# Antibody replacements against a Streptomyces ANTAR domain-containing protein

The target is an ANTAR domain-containing protein from Streptomyces, possibly one domain of it.

Target sequence: MAEVVELRATNQQLGRAMASRAVIDQARGMVMALALCSSENAWDLLVGVSQHCNIKLRDVAAALVATTKGRTLPEPIRRELRRALRRFHAADRR

Starting antibody Fv, numbered sequentially along each chain: VH: QITLKESGPTLVKPTQTLTLTCTFSGFSDDPLATNDSWIRQPPGKALEWLALIPLDVGVANNPSLKSRLTVTKDTSKNQVVLTMTNMDPVDTATYYCARADSETERTYWGQGTLVTVSS VL: DIQMTQSPSSLSTSVGDRVTITCRASQGINKYLAWYQQKPGKAPKLLIYEASTLESGVASRFSGSGSGTDFTFTISSLQPEDVATYFCQQNNELPLTFGQGTKLEIK

A model of the two together, with the target as the first chain:
């Protein structure tokens, strides 16, 4: 019993980690399309939005991915993403 | 002043390709504020979701339609276009476009266009 | 796919009465449920999203509640202009799916 309970707890932790990476990777793909940028640039954009909003990266990513289910992008994430995209395009033109 | 309008043929023969255009007017030009959709309603039946375009990126299609759907968005024309191949009489329905707009906090629907598929 | 089942399929009642319509999802959808009103020959109109949040400009006599699989839509005092078909819709996961509708009539 104790070994089975421990294995199930470990499996649940691995499942949550994989789901978190999956949602962040999906959000990266969305940002790559929004900004027409590399995967590395999309990562930096997402991290910047997370830092400016003071919202966990996973939650920023989850909000982006939720739009693929017909939900709208909430503030402050929408505002900070818009600002991040504008800065990226301005820097890219230089 | 905000409007959505579906345009395209109202009569299509079996096997033909349907193309419908939704034209948006009066919305802000912030693509991060909007989610656009195509939905249809066969006469006397439930609504069926066809496709979703989140934030001006990508398309999610209803898998039951087996890649018969192509949806494109042209922000410069304020248009979303639905193309559906190999039309069949069971595809007879009123076709709607819709936009959820987080800036106005409202969801807007076009008036709909009835598309009849028959010989 | 998530099936949405509404009850009742039709309802006839009097002006001023309280109306209750239920919607059941075949699996948990959190609070990601919307209620629509559709009058004959017209496009659906969104009334409620996220189970209980009123859309801007919607009359306060409309309300919704529930989470998980069981949801309720209520009209506190039926008005003549509320004659319509009402649909629930989930947006927890794709494909987005609608209930079959409840036709509301006045006696």
């Amino acid at each position: 019993m104790a070994e089975v309970v421990e294995l199930r707890a470990t499996n649940q932790q691995l499942g949550r980690a994989m789901a978190s990476r999956a949602v962040i990777d999906q959000a990266r793909g969305m940002v790559m399309a929004l900004a027409l940028c590399s995967s590395e640039n999309a990562w930096d954009l997402l991290v910047g939005v997370s830092q400016h909003c003071n919202i966990k990266l996973r939650d920023v990513a989850a909000a982006l991915v939720a739009t693929t289910k017909g939900r709208t992008l909430p503030e402050p994430i929408r505002r900070e993403l818009r600002r991040a995209l504008r800065r990226f395009h301005a820097a890219d033109r230089r | 002043q905000i409007t959505l309008k579906e345009s395209g043929p109202t009569l299509v023969k079996p096997t033909q390709t349907l193309t419908l255009t939704c034209t948006f007017s009066g919305f802000s030009d912030d693509p991060l504020a909007t989610n656009d959709s195509w939905i249809r309603q066969p006469p006397g039946k439930a609504l069926e979701w066809l496709a979703l375009i989140p934030l001006d990126v990508g398309v999610a299609n209803n898998p039951s339609l087996k890649s018969r759907l192509t949806v494109t968005k042209d922000t410069s024309k304020n248009q979303v276009v639905l193309t559906m191949t190999n039309m069949d009489p069971v595809d007879t329905a009123t076709y709607y476009c819709a936009r959820a707009d987080s800036e106005t906090e409202r969801t807007y629907w076009g008036q709909g266009t009835l598309v009849t598929v028959s010989s | 796919d998530i099936q949405m089942t509404q009850s009742p399929s039709s309802l006839s009642t009097s002006v001023g009465d309280r109306v209750t319509i239920t919607c059941r999802a075949s699996q948990g959808i959190n609070k990601y449920l919307a209620w629509y009103q559709q009058k004959p020959g017209k496009a659906p109109k969104l009334l409620i999203y996220e189970a209980s949040t009123l859309e801007s400009g919607v009359a306060s006599r409309f309300s919704g509640s529930g989470s998980g699989t069981d949801f309720t839509f209520t009209i506190s005092s039926l008005q003549p202009e509320d004659v319509a078909t009402y649909f629930c819709q989930q947006n927890n996961e794709l494909p987005l799916t609608f209930g079959q509708g409840t036709k509301l009539e006045i006696k």

All structures and outcomes here are computed predictions about the interface, not measurements.

## 1. What does heavy-chain D30S/L55V do in CDR-H1 and CDR-H2?

Prediction: The modelled interaction gets much weaker. Heavy-chain Asp30 forms salt bridges with target Arg78 and Arg82, while heavy-chain Leu55 rests against target Thr67 and Leu73. Serine removes the charge and valine shortens the reach, but the mutant has no reliable pose, and neither replacement can be blamed alone. The starting design remains the current lead.

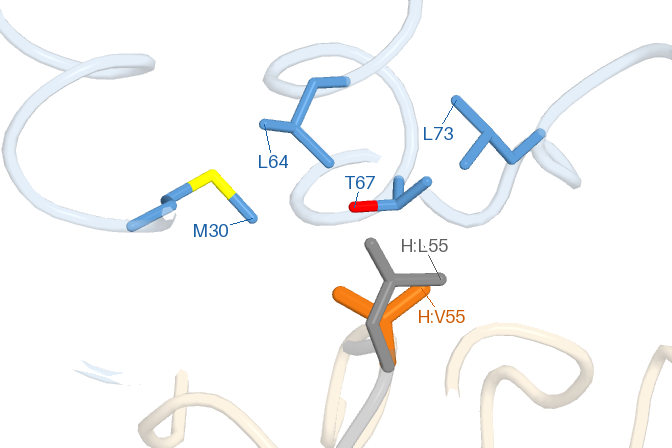
Heavy-chain L55V, with the old side chain gray, the new one orange, and target Met30, Leu64, Thr67 and Leu73 blue. Only one of the repeated predictions is pictured each time, with dashes for its possible hydrogen bonds; only those that persist from model to model count as bonds in the text.

## 2. How does light-chain N91H fare in CDR-L3?

Prediction: Predicted binding is reduced, and the mutant is dropped. Light-chain Asn91 hydrogen-bonds through its backbone to target Arg71. Histidine has the same backbone, so its bulkier ring may disturb the local fit, though the mutant's pose is too uncertain to tell.

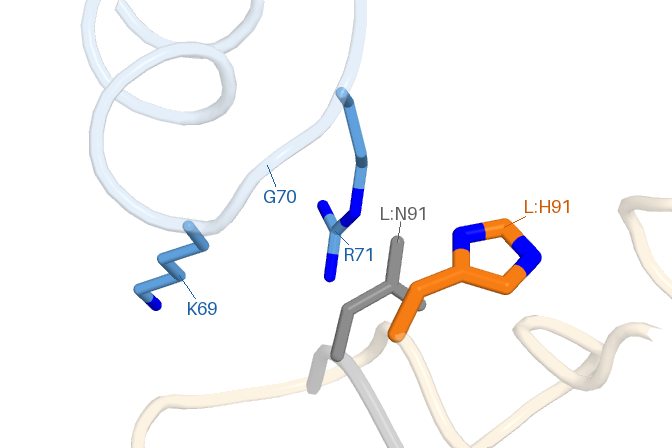
Light-chain N91H beside target Lys69, Gly70 and Arg71.

## 3. What follows from light-chain E93D in CDR-L3?

Prediction: Predicted binding is essentially unchanged. Either acidic side chain only grazes target Lys69, which may be why length matters little. Heavy-chain Leu52 loses contact with target Gly70, and the current lead stays.

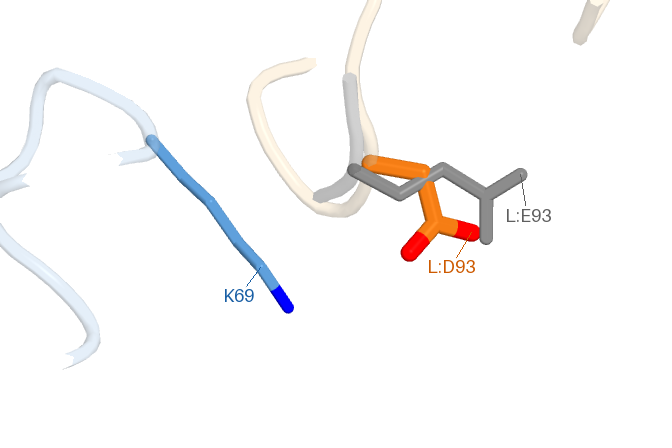
Light-chain E93D beside target Lys69.

## 4. What does heavy-chain A60V do in CDR-H2?

Prediction: This replacement is predicted to boost binding. Alanine hardly reaches target Thr68, whereas valine settles against it, and heavy-chain Leu52 gives up its own contact there. Valine's two extra methyl groups plausibly cover the nonpolar part of the threonine better. This mutant becomes the current lead.

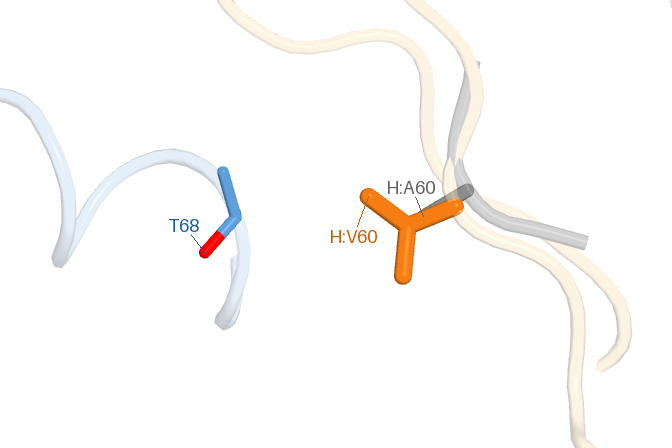
Heavy-chain A60V beside target Thr68.

## 5. How does heavy-chain N35F/light-chain N91F fare in CDR-H1 and CDR-L3?

Prediction: There is a large predicted loss, and neither replacement is kept. Heavy-chain Asn35 hydrogen-bonds to the target backbone at Thr67 and Arg71 and lies against Gly70, while the light-chain Asn91 backbone bonds to target Arg71. Phenylalanine's side chain cannot make such bonds and may crowd this target loop. The mutant cannot be placed reliably, and the two effects cannot be separated.

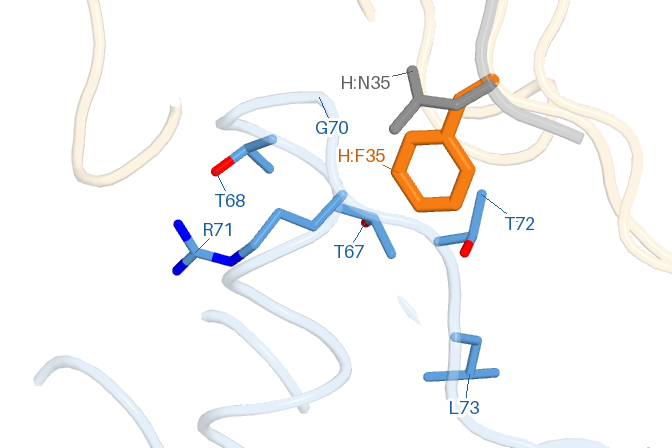
Heavy-chain N35F laid onto the earlier design's pose, with target Thr67, Thr68 and Gly70 to Leu73.

## 6. What is the effect of light-chain N92D in CDR-L3?

Prediction: Predicted affinity is about the same, so the current lead stays. Asparagine brushes target Lys69 and Arg71, while aspartate bonds to Lys69 through its own backbone. Despite the added negative charge, no salt bridge appears.

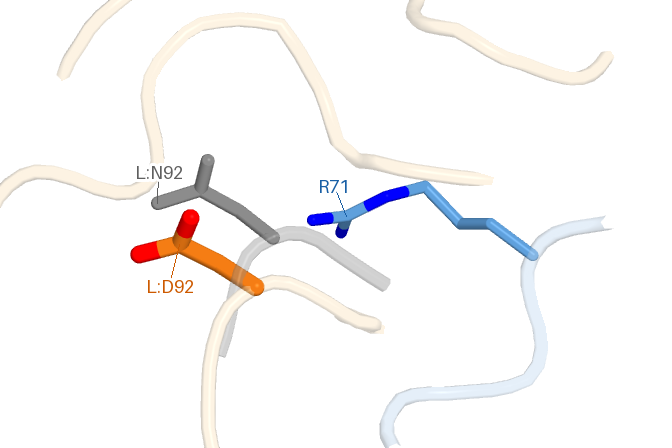
Light-chain N92D beside target Arg71.

## 7. What does heavy-chain L32Y do in CDR-H1?

Prediction: The modelled interaction gets weaker, and leucine is retained. It nestles among target Leu34, Arg78, Leu81, Arg82 and Leu85. Tyrosine loses Leu81, suggesting that a long, flat ring fits this helical surface less well than a branched chain. Elsewhere, heavy-chain Asn35 loses target Gly70, and heavy-chain Leu52 replaces Val60 against target Thr68.

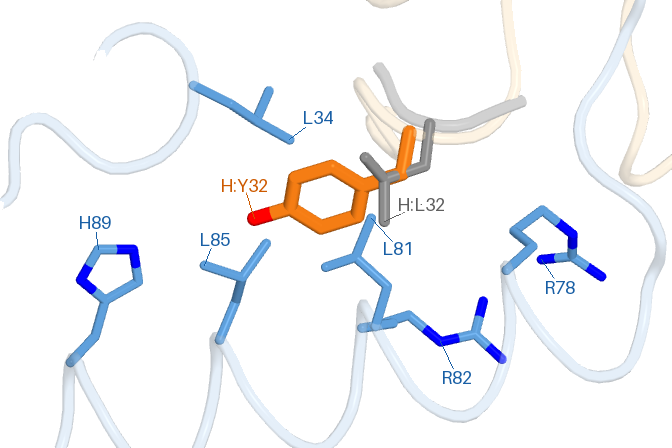
Heavy-chain L32Y among target Leu34, Arg78, Leu81, Arg82, Leu85 and His89.

## 8. How does heavy-chain G58I fare in CDR-H2?

Prediction: Predicted affinity is higher. Glycine makes no lasting contact, but isoleucine reaches target Met30. Pairing these hydrophobic side chains probably outweighs the contact that heavy-chain Leu55 loses with target Thr67. The current lead now carries heavy-chain G58I/A60V.

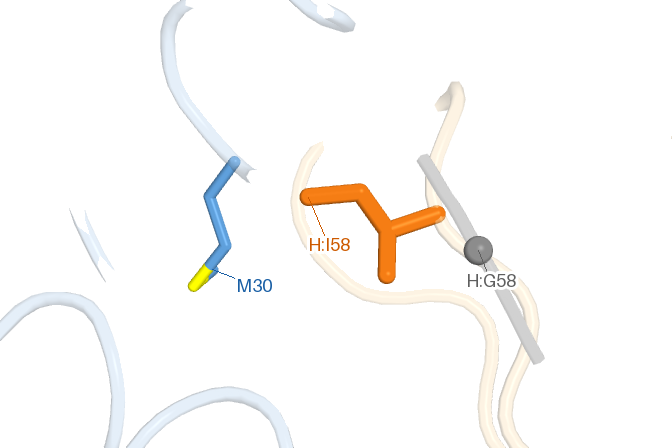
Heavy-chain G58I beside target Met30.

## 9. What does light-chain E93D do in CDR-L3 of this lead?

Prediction: Modelled binding holds about level. As before, both glutamate and aspartate make only glancing contact with target Lys69, and the replacement is not kept.

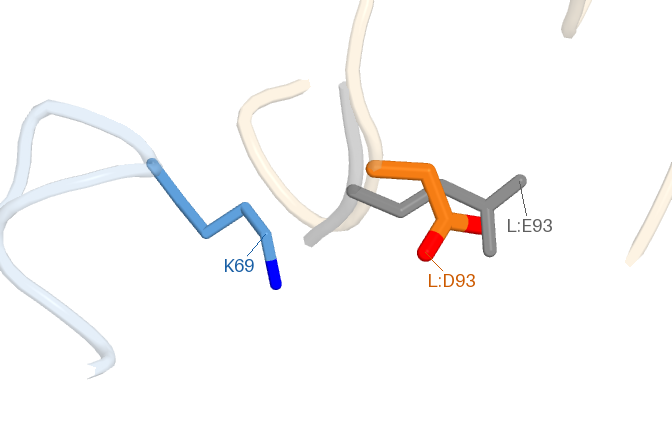
Light-chain E93D near target Lys69.

## 10. What follows from heavy-chain N35H/light-chain L96F in CDR-H1 and CDR-L3?

Prediction: The pair is predicted to diminish binding and is dropped. Histidine trades asparagine's bonds to the target backbone at Thr67 and Arg71 for a bond at Gly70. Phenylalanine, like leucine, lies against target Lys69. Other contacts shift too: light-chain Asn91 gains a bond to that lysine's backbone, while light-chain Leu94 leaves it. The altered bonding at heavy-chain position 35 is a plausible cause, but it is not isolated.

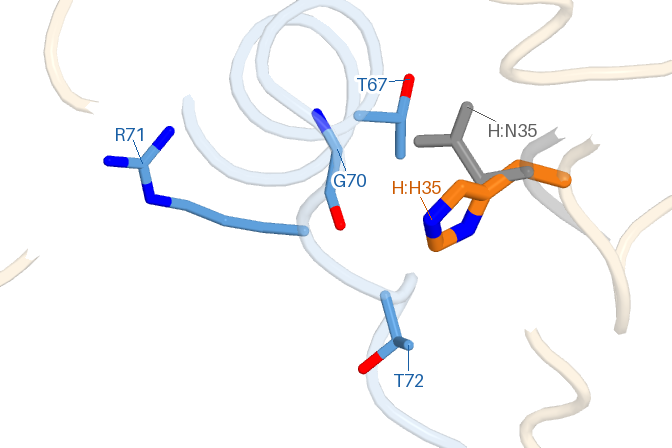
Heavy-chain N35H beside target Thr67, Gly70, Arg71 and Thr72.

## 11. What is the effect of heavy-chain E103S in CDR-H3?

Prediction: There is no clear predicted gain or loss, and the current lead stays. Glutamate forms a salt bridge with target Arg78, which serine scarcely reaches, and heavy-chain Pro54 loses target Thr68. The bridge appears dispensable, perhaps because heavy-chain Asp30 already pairs with that arginine.

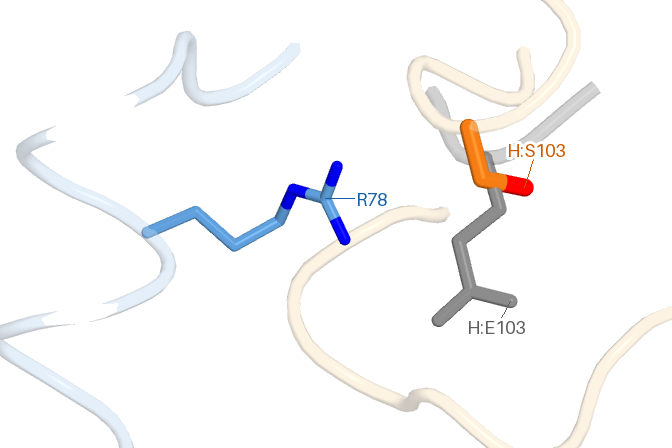
Heavy-chain E103S beside target Arg78.

## 12. How does heavy-chain V57E fare in CDR-H2?

Prediction: Predicted affinity is lower, so valine stays. Both residues contact target Leu34, but glutamate brings a charge to a hydrophobic partner, which probably costs it favorable contact with water. Light-chain Leu94 also loses target Lys69.

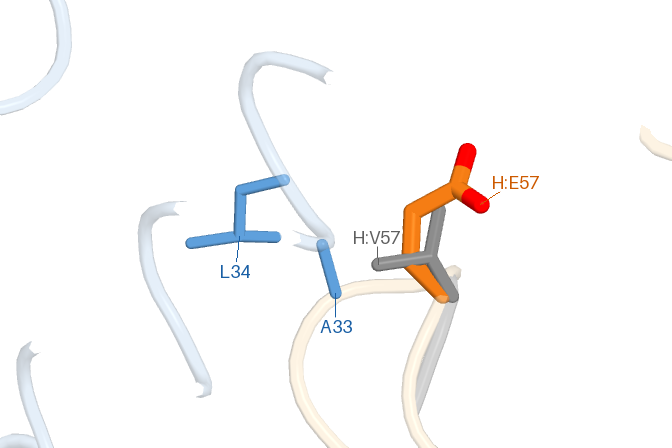
Heavy-chain V57E beside target Ala33 and Leu34.

## 13. What does heavy-chain P54A/light-chain L94A do in CDR-H2 and CDR-L3?

Prediction: Predicted binding is improved, and both replacements join the current lead. Heavy-chain Ala54 keeps proline's contact with target Thr67 but loses Thr68. Light-chain Ala94 only skims target Thr68 and Lys69, where leucine lay against the lysine. Heavy-chain Leu52 shifts from target Lys69 and Gly70 to Thr68. Smaller side chains may let the loops settle, but the contacts do not explain the gain, and neither replacement can take the credit alone.

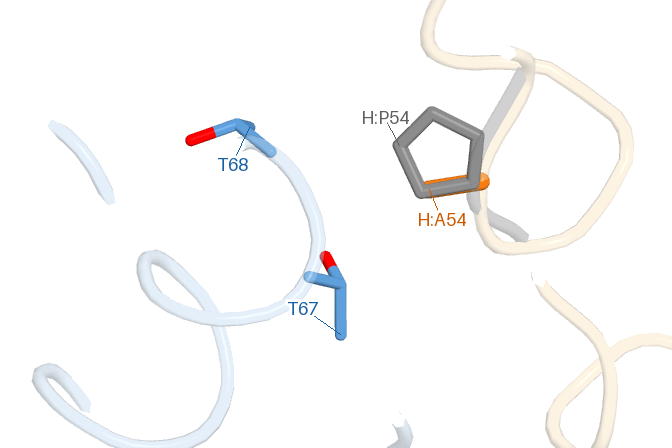
Heavy-chain P54A beside target Thr67 and Thr68.

## 14. What follows from heavy-chain A33G/light-chain N92D in CDR-H1 and CDR-L3?

Prediction: The modelled interaction is about as strong as before, and neither replacement is kept. Glycine gives up most of alanine's contact with target Arg78, while light-chain position 92 stays peripheral. Heavy-chain Ser102 loses target Thr72 and now touches Arg78 without a hydrogen bond. Heavy-chain Leu32 gains target Leu34, possibly offsetting these losses.

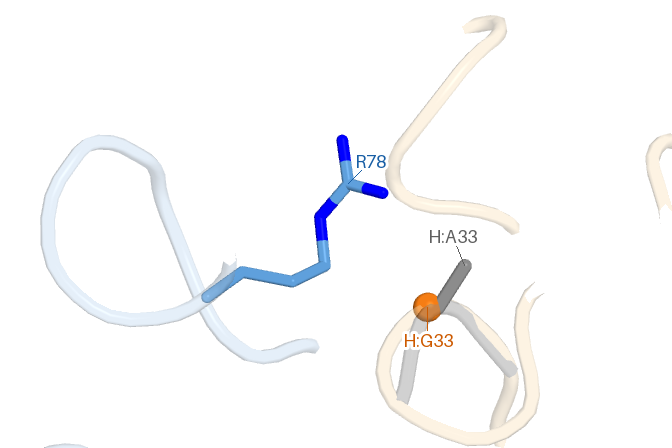
Heavy-chain A33G beside target Arg78.

## 15. What is the effect of heavy-chain N35R in CDR-H1?

Prediction: Predicted affinity is far lower, and asparagine is retained. No dependable pose emerges for the mutant. Arginine is probably too long to reproduce asparagine's bonds to the target backbone at Thr67 and Arg71, and it brings positive charge to an already basic loop.

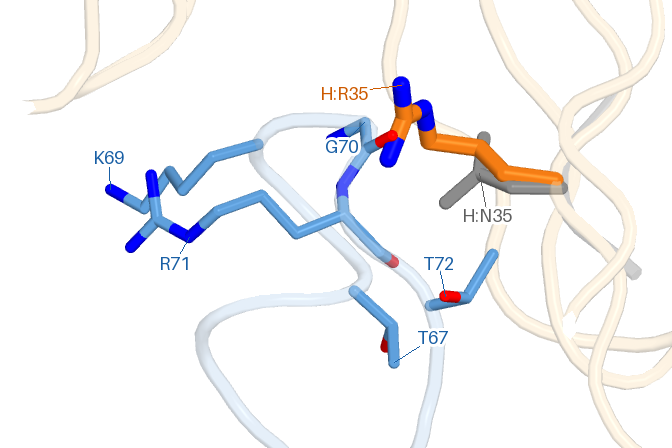
Heavy-chain N35R laid onto the earlier design's pose, with target Thr67 and Lys69 to Thr72.

## 16. How does light-chain Y32A fare in CDR-L1?

Prediction: The result is a predicted loss, so tyrosine stays. It lies against target Arg71, which alanine hardly reaches. Hydrogen bonds also disappear between light-chain Asn91 and target Arg71, and between heavy-chain Ser102 and target Leu73. The aromatic ring may both support the arginine and help position its loop.

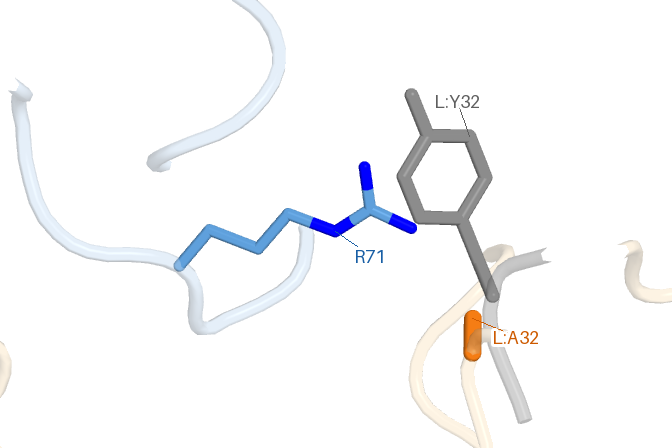
Light-chain Y32A beside target Arg71.

## 17. What does light-chain N92F do in CDR-L3?

Prediction: Predicted binding is practically unchanged, and the current lead stays. Phenylalanine, like asparagine, only brushes target Lys69 and Arg71, suggesting that the added bulk lies outside the interface.

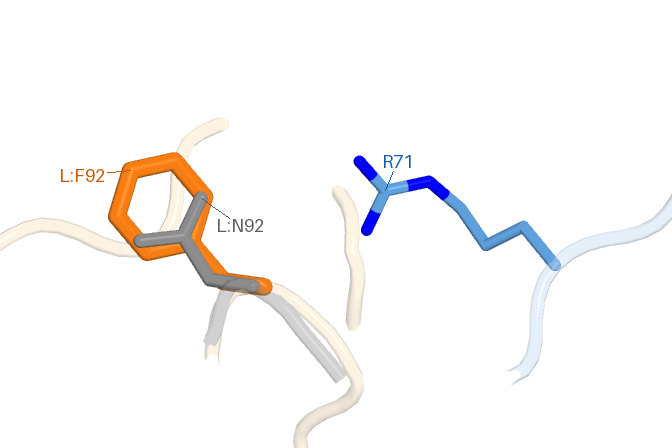
Light-chain N92F beside target Arg71.

## 18. What follows from heavy-chain L52N in CDR-H2?

Prediction: The modelled interaction gets weaker, and the mutant is dropped. Asparagine exchanges leucine's contact with target Thr68 for a hydrogen bond to the Thr67 backbone, while heavy-chain Ser102 loses its bond to target Leu73. The new bond apparently cannot repay that loss and the missing nonpolar contact.

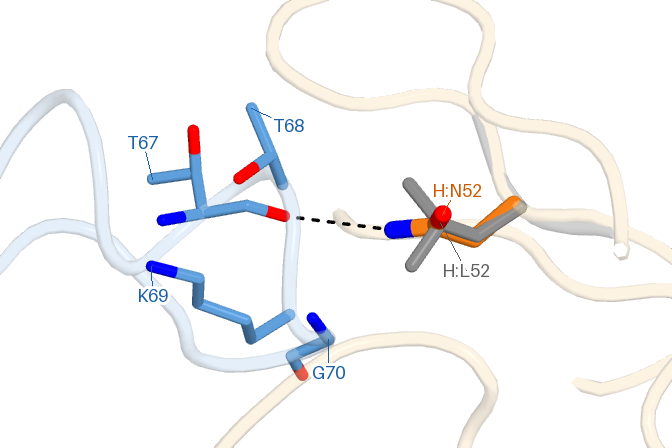
Heavy-chain L52N beside target Thr67, Thr68, Lys69 and Gly70.

## What the predictions favor

The best design is mutant 13, which carries heavy-chain P54A/G58I/A60V and light-chain L94A. Its predicted binding is much improved over the start.

Final sequence: VH: QITLKESGPTLVKPTQTLTLTCTFSGFSDDPLATNDSWIRQPPGKALEWLALIALDVIVVNNPSLKSRLTVTKDTSKNQVVLTMTNMDPVDTATYYCARADSETERTYWGQGTLVTVSS VL: DIQMTQSPSSLSTSVGDRVTITCRASQGINKYLAWYQQKPGKAPKLLIYEASTLESGVASRFSGSGSGTDFTFTISSLQPEDVATYFCQQNNEAPLTFGQGTKLEIK

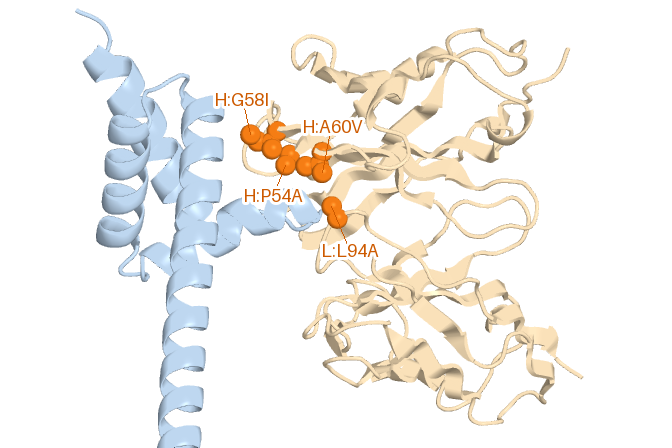
The whole final complex, with the target pale blue, the binder pale orange, and side chains that differ from the start as orange spheres.

Along target Thr67 to Leu73, the predictions favor a close fit. Heavy-chain position 35 suits a compact asparagine that bonds to the target backbone; every mutant with a larger residue there fares worse, although only arginine is tested alone. Target Arg71 is best served by aromatic light-chain Tyr32 and by light-chain Asn91, where rings are best avoided.

Against the target's helices, the predictions favor branched hydrophobic side chains. Heavy-chain Leu32 meets target Leu81 and Leu85, heavy-chain Val57 and Ile58 meet target Leu34 and Met30 respectively, and heavy-chain Leu52 and Val60 share target Thr68. Avoid tyrosine at heavy-chain position 32, asparagine at 52 and glutamate at 57. Alanines at heavy-chain 54 and light-chain 94 are favored as a pair.

Acidic heavy-chain Asp30, facing target Arg78 and Arg82, is worth keeping along with heavy-chain Leu55, though the two are only tested together. The replacements tried at heavy-chain 33 and 103 and light-chain 92 and 93 make little predicted difference.